The target is an HU family DNA-binding protein from Cytophagales.

Target sequence: MAVKYKVVSKRPGGMAGNSPVKYYPAVTKRRMIDTRGLAEEISMRTNFTTAHVLGIVETLTHVVPALLQQGNSIRLDHFGTFSLHVSGEGKDQPEQVTKKDITKVKMAFLPSKFIKEKLARTKFEKLQ

Starting binder: DDDDDDIIVSLVLSMLKILIIVTAQQGINSGKKSKKEEAISTLESYKSILKDMLKGTKKPKSRKAIRKVLKVAIKNIKKVKAQ

A model of the two together, with the target as the first chain:
Amino acid sequence: MAVKYKVVSKRPGGMAGNSPVKYYPAVTKRRMIDTRGLAEEISMRTNFTTAHVLGIVETLTHVVPALLQQGNSIRLDHFGTFSLHVSGEGKDQPEQVTKKDITKVKMAFLPSKFIKEKLARTKFEKLQ
Amino acid sequence: DDDDDDIIVSLVLSMLKILIIVTAQQGINSGKKSKKEEAISTLESYKSILKDMLKGTKKPKSRKAIRKVLKVAIKNIKKVKAQ
Repeated sequence: MAVKYKVVSKRPGGMAGNSPVKYYPAVTKRRMIDTRGLAEEISMRTNFTTAHVLGIVETLTHVVPALLQQGNSIRLDHFGTFSLHVSGEGKDQPEQVTKKDITKVKMAFLPSKFIKEKLARTKFEKLQ
Repeated sequence: DDDDDDIIVSLVLSMLKILIIVTAQQGINSGKKSKKEEAISTLESYKSILKDMLKGTKKPKSRKAIRKVLKVAIKNIKKVKAQ
């Protein structure tokens, strides 16, 4: 099965530039799988029931943020690592940085080597 | 393909192990009898899931991995009850 892509156009340098339009690939025709659909896929390949998997995944929705807020990172073997990242505006001196300078908080996900290698073998098909 | 299924099992076991540890910690740290009892009930359900999974698993490596997490669940149930 191939992932479908379409062609989109952009001007490098945005609206201010006079550079030629360039054409780029973009993934298209994505289908959404929800939590139950994922649990059913896992259940078909393992001895876990759909109900077992669904309950585990739904509970993680609450546990993962709580663990991150405690200063932890979370590694799921063969899947990847969830981490809390912050950003803000720079200060001239280190002592000027306080918690008030943290303007954004986000969850970052770093896929495992296993996942990256699997995704590197993705087959693509152009959608006209 | 069989290797991919083993990895999926490992992922679910990793999720369960995290849930077991967090649930036990919450039960211990709460200081409340009702939260302790909720934690034990939840841990017993994870133990039951692991036992059911073990019954249907034939591969020796997978059985070993399931037993390891099952031991973690049993140990943490005792830990919460002893508090």

All structures and effects on binding here are computed, not measured, and reflect a structure prediction model's judgment of the interface.

The first variant is p.Leu13Lys + p.Leu16Phe, in binder helix 1. Leu13 has no stable target contact, while Leu16 rests against the target's Ile56. Predicted binding is greatly reduced, so the starting design remains the running best. The model cannot place this variant reliably, leaving it unclear which change is responsible.

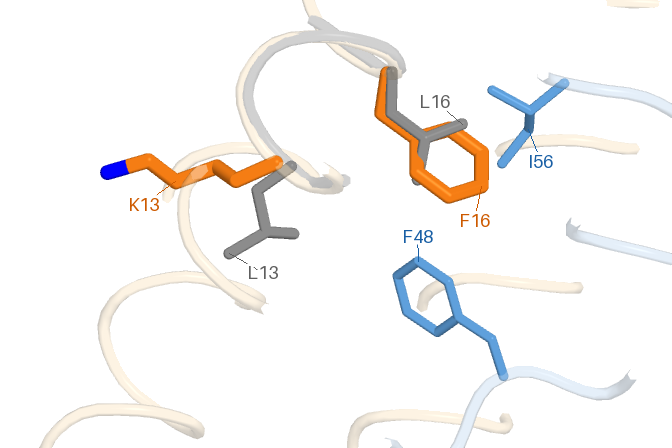
The changes p.Leu13Lys + p.Leu16Phe near target Phe48 and Ile56, with old side chains gray, new ones orange and target residues blue. Each close-up shows one of several predicted models, with close polar atoms joined by dashes; only those that persist from model to model count as bonds in the text.

In p.Ser14Ala + p.Gly56Met, the original Ser14 lacks a steady partner, and the backbone of Gly56, in helix 2, hydrogen-bonds to target Asn47. The model rates this variant less likely to bind. Met56 keeps that bond and leans on Asn47, while Ala14 grazes target Leu76. These added contacts do not explain the decline.

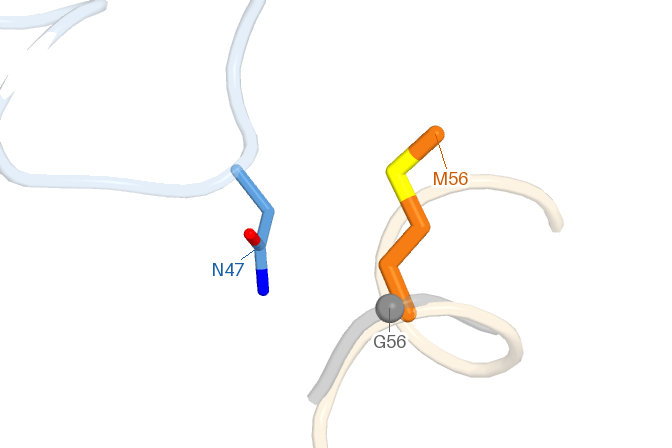
The change p.Gly56Met beside target Asn47.

Next, p.Ser14Leu replaces the same unengaged serine on its own. Predicted binding falls sharply. Leu14 reaches the target's Leu76 and Asp77, and may cover polar groups there without offering them a hydrogen bond.

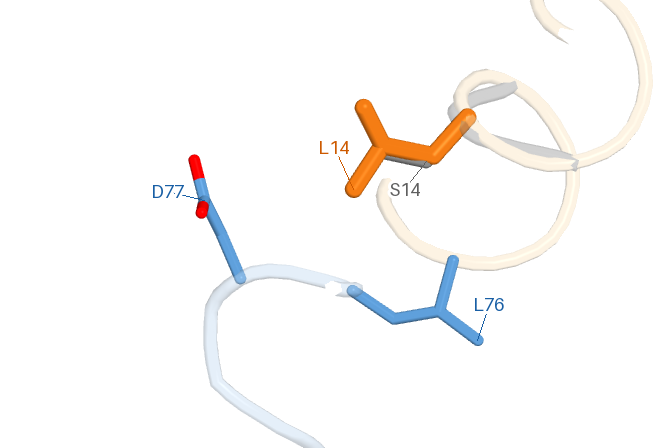
The change p.Ser14Leu with target Leu76 and Asp77.

The variant p.Thr57Leu alters a binder loop residue that only brushes target Asn47. Predicted binding is essentially unchanged, and the change is not kept. Leucine touches Asn47 just as lightly, although binder Met53 now meets it too, suggesting that side chain 57 contributes little here.

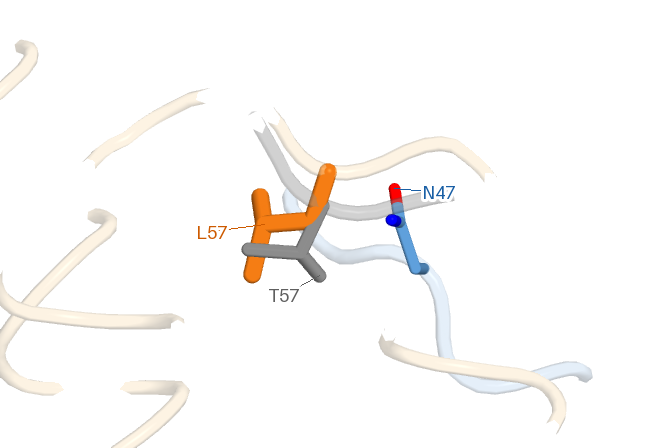
The change p.Thr57Leu next to target Asn47.

With p.Val9Tyr + p.Val12Arg, helix 1 exchanges valines that sit against target Thr46 and Phe48, respectively. The variant is far less likely to bind, by the model, and no dependable complex emerges. A long, charged arginine may fit poorly beside the phenyl ring, though the bulky tyrosine could also interfere.

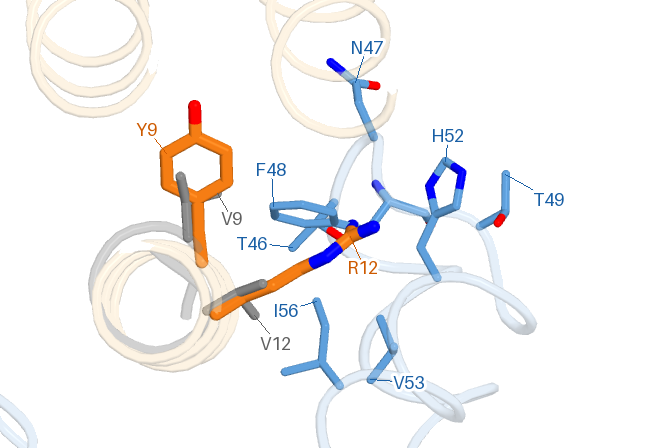
The variant p.Val9Tyr + p.Val12Arg laid onto the earlier design's pose, near target Thr46, Phe48, His52 and Ile56.

The pair p.Ser14Trp + p.Tyr46Gln replaces the free serine and a helix 2 tyrosine that skims target Thr59. A large drop in predicted binding follows, with the binder's placement uncertain. Tryptophan may share leucine's apparent mismatch at position 14, but its effect is not isolated.

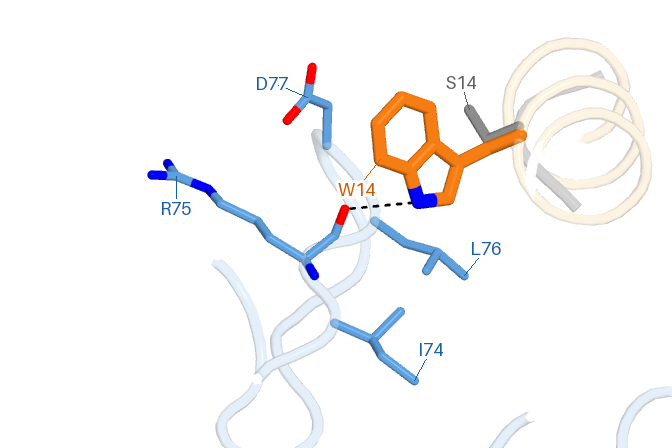
The change p.Ser14Trp alongside target Ile74, Arg75, Leu76 and Asp77.

In p.Leu19Trp + p.Tyr46Phe, that tyrosine changes along with Leu19, which nestles among Ile56, Thr59, Leu60 and Val63 of a target helix. Predicted binding is reduced. Trp19 retains those partners except Leu60, and Phe46 has no lasting target contact. The rigid indole may fit less snugly than leucine, or the missing tyrosine hydroxyl may matter.

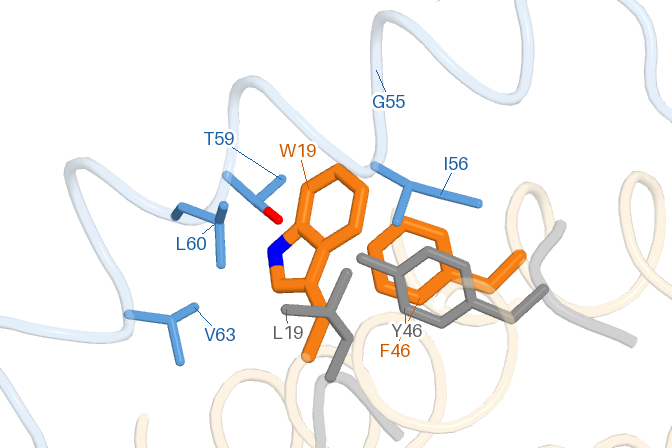
The changes p.Leu19Trp + p.Tyr46Phe with target Ile56, Thr59, Leu60 and Val63.

The change p.Ile7Val shortens a helix 1 side chain lying against target His78 and Phe114. The model sees about the same likelihood of binding, and the starting design stays the running best. Valine reaches both partners, so isoleucine's extra carbon seems dispensable.

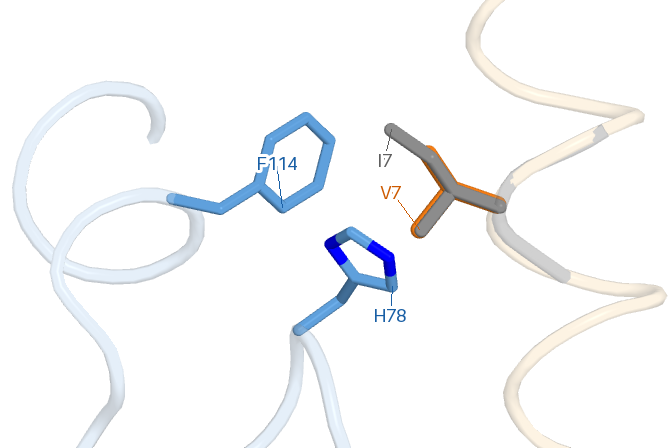
The change p.Ile7Val beside target His78 and Phe114.

The variant p.Ser14Gln puts a longer polar side chain in place of the serine, which has no regular target partner. Predicted binding is improved, and this becomes the running best. Gln14 lies along target Leu76 and Asp77 and hydrogen-bonds to the Asp77 backbone, while binder Leu11 loses touch with Leu76. Leucine at position 14 reaches the same residues yet fares badly, so the amide's hydrogen bond probably makes the difference.

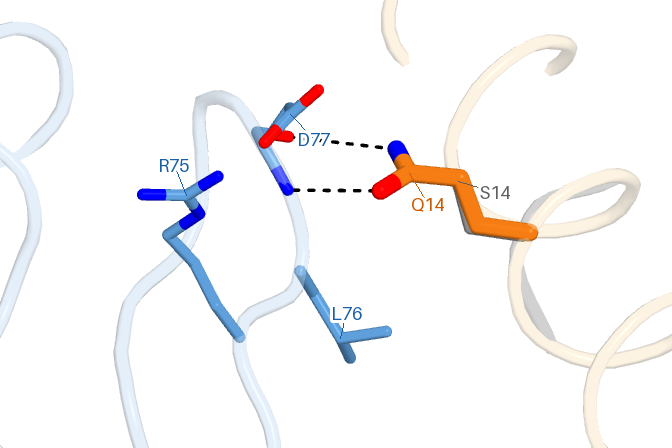
The change p.Ser14Gln with target Arg75, Leu76 and Asp77.

Built on that design, p.Val12Leu + p.Gln14Tyr changes the valine against target Phe48 and the glutamine bonded to target Asp77. By the model, binding becomes much less likely. Leu12 still meets Phe48, but Tyr14 merely grazes Asp77. Binder Leu11 regains target Leu76, while binder Ile8 loses target Arg45. Both the missing hydrogen bond and crowding at position 12 are plausible causes.

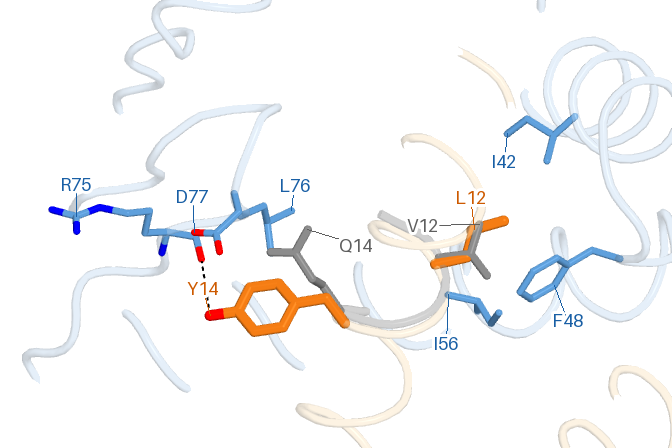
The changes p.Val12Leu + p.Gln14Tyr near target Phe48, Leu76 and Asp77.

Next comes p.Leu13His, at a helix 1 position with no consistent target contact. Predicted binding is greatly reduced. His13 makes only a glancing contact with target Phe48, which hardly explains the loss. Leucine favors helices and may support the binder's own fold.

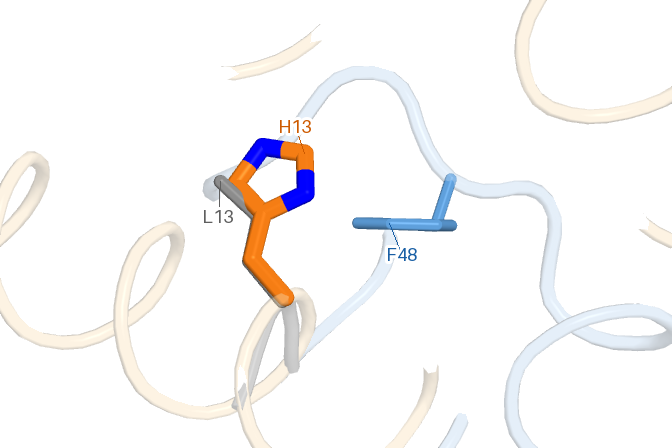
The change p.Leu13His near target Phe48.

In p.Gln14Tyr + p.Met53Lys, the outgoing glutamine touches target Leu76 and Asp77, and the helix 2 methionine lies against target Phe48. The result is a steep fall in predicted binding. Both new residues keep those neighbors, and Tyr14 and Lys53 hydrogen-bond to the target backbone at Arg75 and Thr46, respectively. However, the bond to Asp77 is gone, as is binder Gly56's bond to target Asn47. The new bonds apparently cannot offset those losses or the charge beside Phe48.

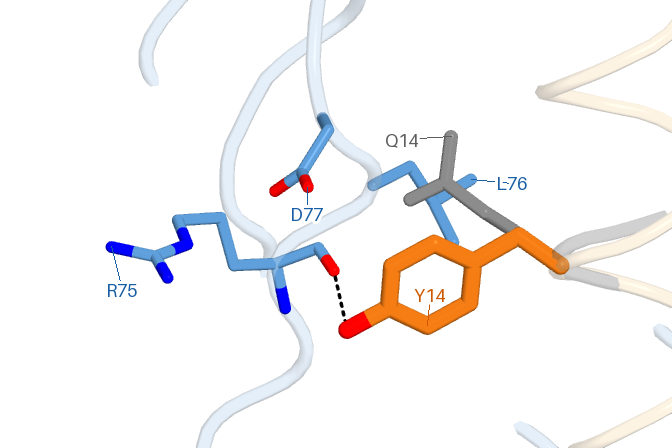
The change p.Gln14Tyr with target Arg75, Leu76 and Asp77.

The variant p.Asp5Tyr + p.Tyr46Phe replaces a helix 1 aspartate against target Arg45 and the tyrosine that skims target Thr59. It is less likely to bind, by the model. Tyr5 contacts target Arg45 and Thr46 and hydrogen-bonds to Asn47, while Phe46 has no steady partner. Removing a negative charge near arginine may be costly, though p.Tyr46Phe now appears in two unfavorable pairs and could contribute.

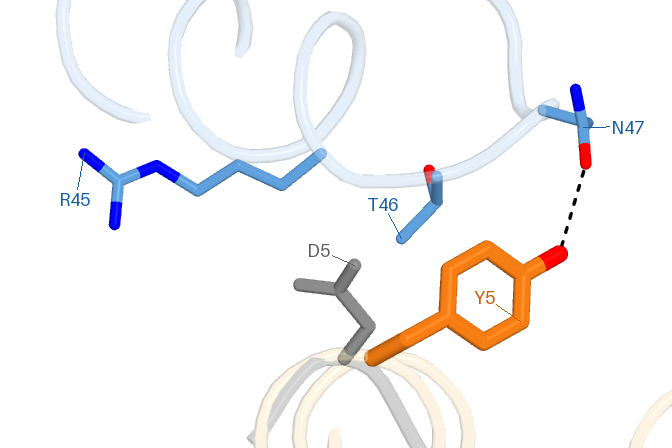
The change p.Asp5Tyr beside target Arg45, Thr46 and Asn47.

With p.Val9Ala + p.Val12Lys, the valines facing target Thr46 and Phe48 are exchanged. Predicted binding drops heavily, and the model finds no convincing arrangement. This echoes the arginine variant and suggests that position 12 tolerates positive charge poorly, although both variants also remove Val9.

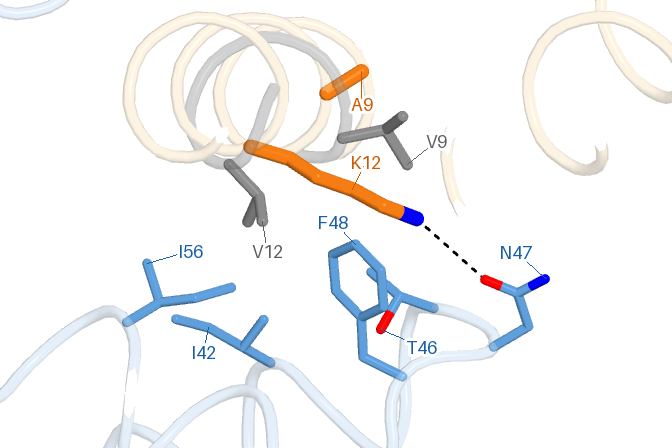
The changes p.Val9Ala + p.Val12Lys near target Ile42, Thr46, Phe48 and Ile56.

The pair p.Leu11Phe + p.Leu16Arg swaps helix 1 leucines that touch target Phe79 and Ile56, respectively. The model judges binding far less likely. Both contacts persist and Phe11 adds target Leu76, so the contacts alone offer no explanation. Placing arginine's charge against nonpolar Ile56 is one possible cost.

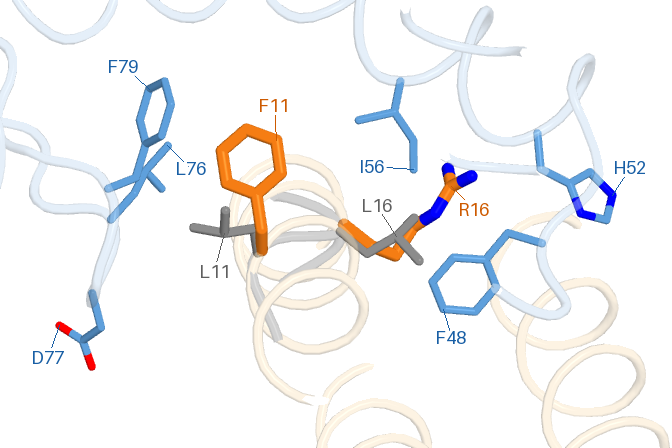
The changes p.Leu11Phe + p.Leu16Arg with target Ile56, Leu76 and Phe79.

The change p.Asp4Glu lengthens an acidic residue early in helix 1 that forms a salt bridge with target Lys118. Predicted binding holds roughly steady, and Asp4 stays. Glutamate forms the same bridge, suggesting that either length serves.

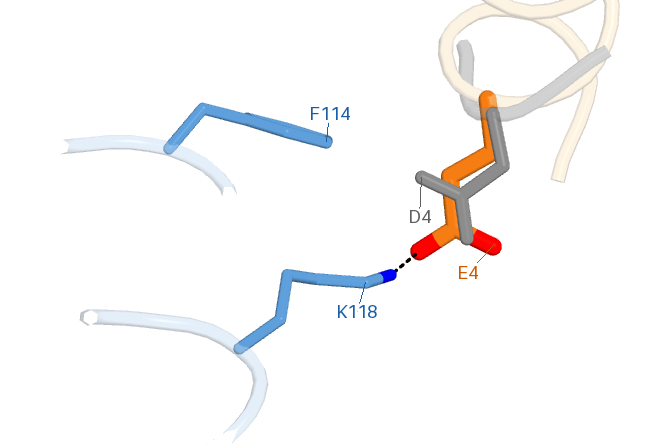
The change p.Asp4Glu near target Phe114 and Lys118.

In p.Met53Gly + p.Lys71Arg, the methionine against target Phe48 changes along with a helix 3 lysine that has no stable target contact. Predicted binding is improved, and both changes join the running best. Gly53 only brushes target Asn47 and Phe48, and Arg71 remains unengaged. Removing the methionine may let its neighbors settle closer, since binder Ile49 and Ile66 now touch Phe48 and Thr57 hydrogen-bonds to Asn47. Neither change is tested alone, so neither can take the credit.

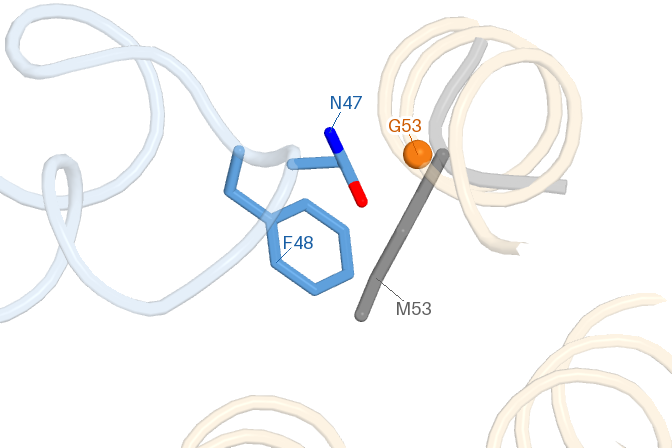
The change p.Met53Gly beside target Asn47 and Phe48.

The overall best design carries p.Ser14Gln + p.Met53Gly + p.Lys71Arg. Its predicted binding is greatly improved over the start, and its interface is modelled with confidence.

Final binder: DDDDDDIIVSLVLQMLKILIIVTAQQGINSGKKSKKEEAISTLESYKSILKDGLKGTKKPKSRKAIRKVLRVAIKNIKKVKAQ

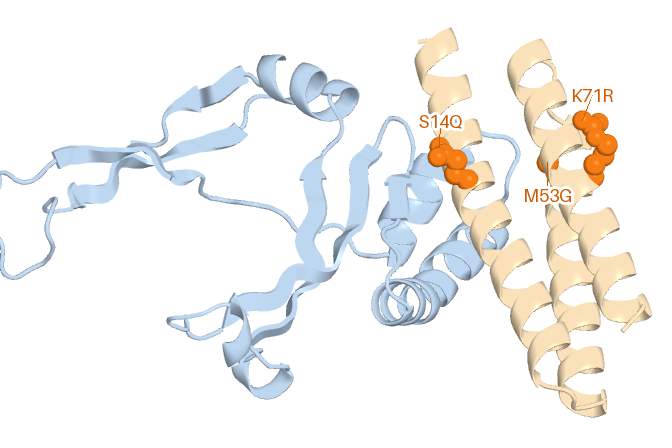
The whole final complex, with the target pale blue, the binder pale orange and side chains that differ from the start as orange spheres.

For this target, the predictions favor a binder helix with a face of moderately sized nonpolar side chains. Ile8, Val9 and Val12 cover the target's Ile42, Thr46 and Phe48. Met15, Leu16, Leu19 and Val22 follow the target helix from Ile56 to Leu67. Leu11 meets target Phe79, and either isoleucine or valine at position 7 suits target His78 and Phe114.

Around this face, the model prefers well-matched polar groups: an acidic residue at position 4 for target Lys118, Asp5 for target Arg45, and especially Gln14 for the target's Asp77 backbone. Glycine at binder position 53 is favored together with Arg71.

The predictions argue against replacing binder Leu13 with histidine or putting leucine at position 14. Less certainly, because the changes come in pairs, they also disfavor aromatic residues at 14, positive charges at 12, 16 or 53, tryptophan at 19 and loss of Tyr46.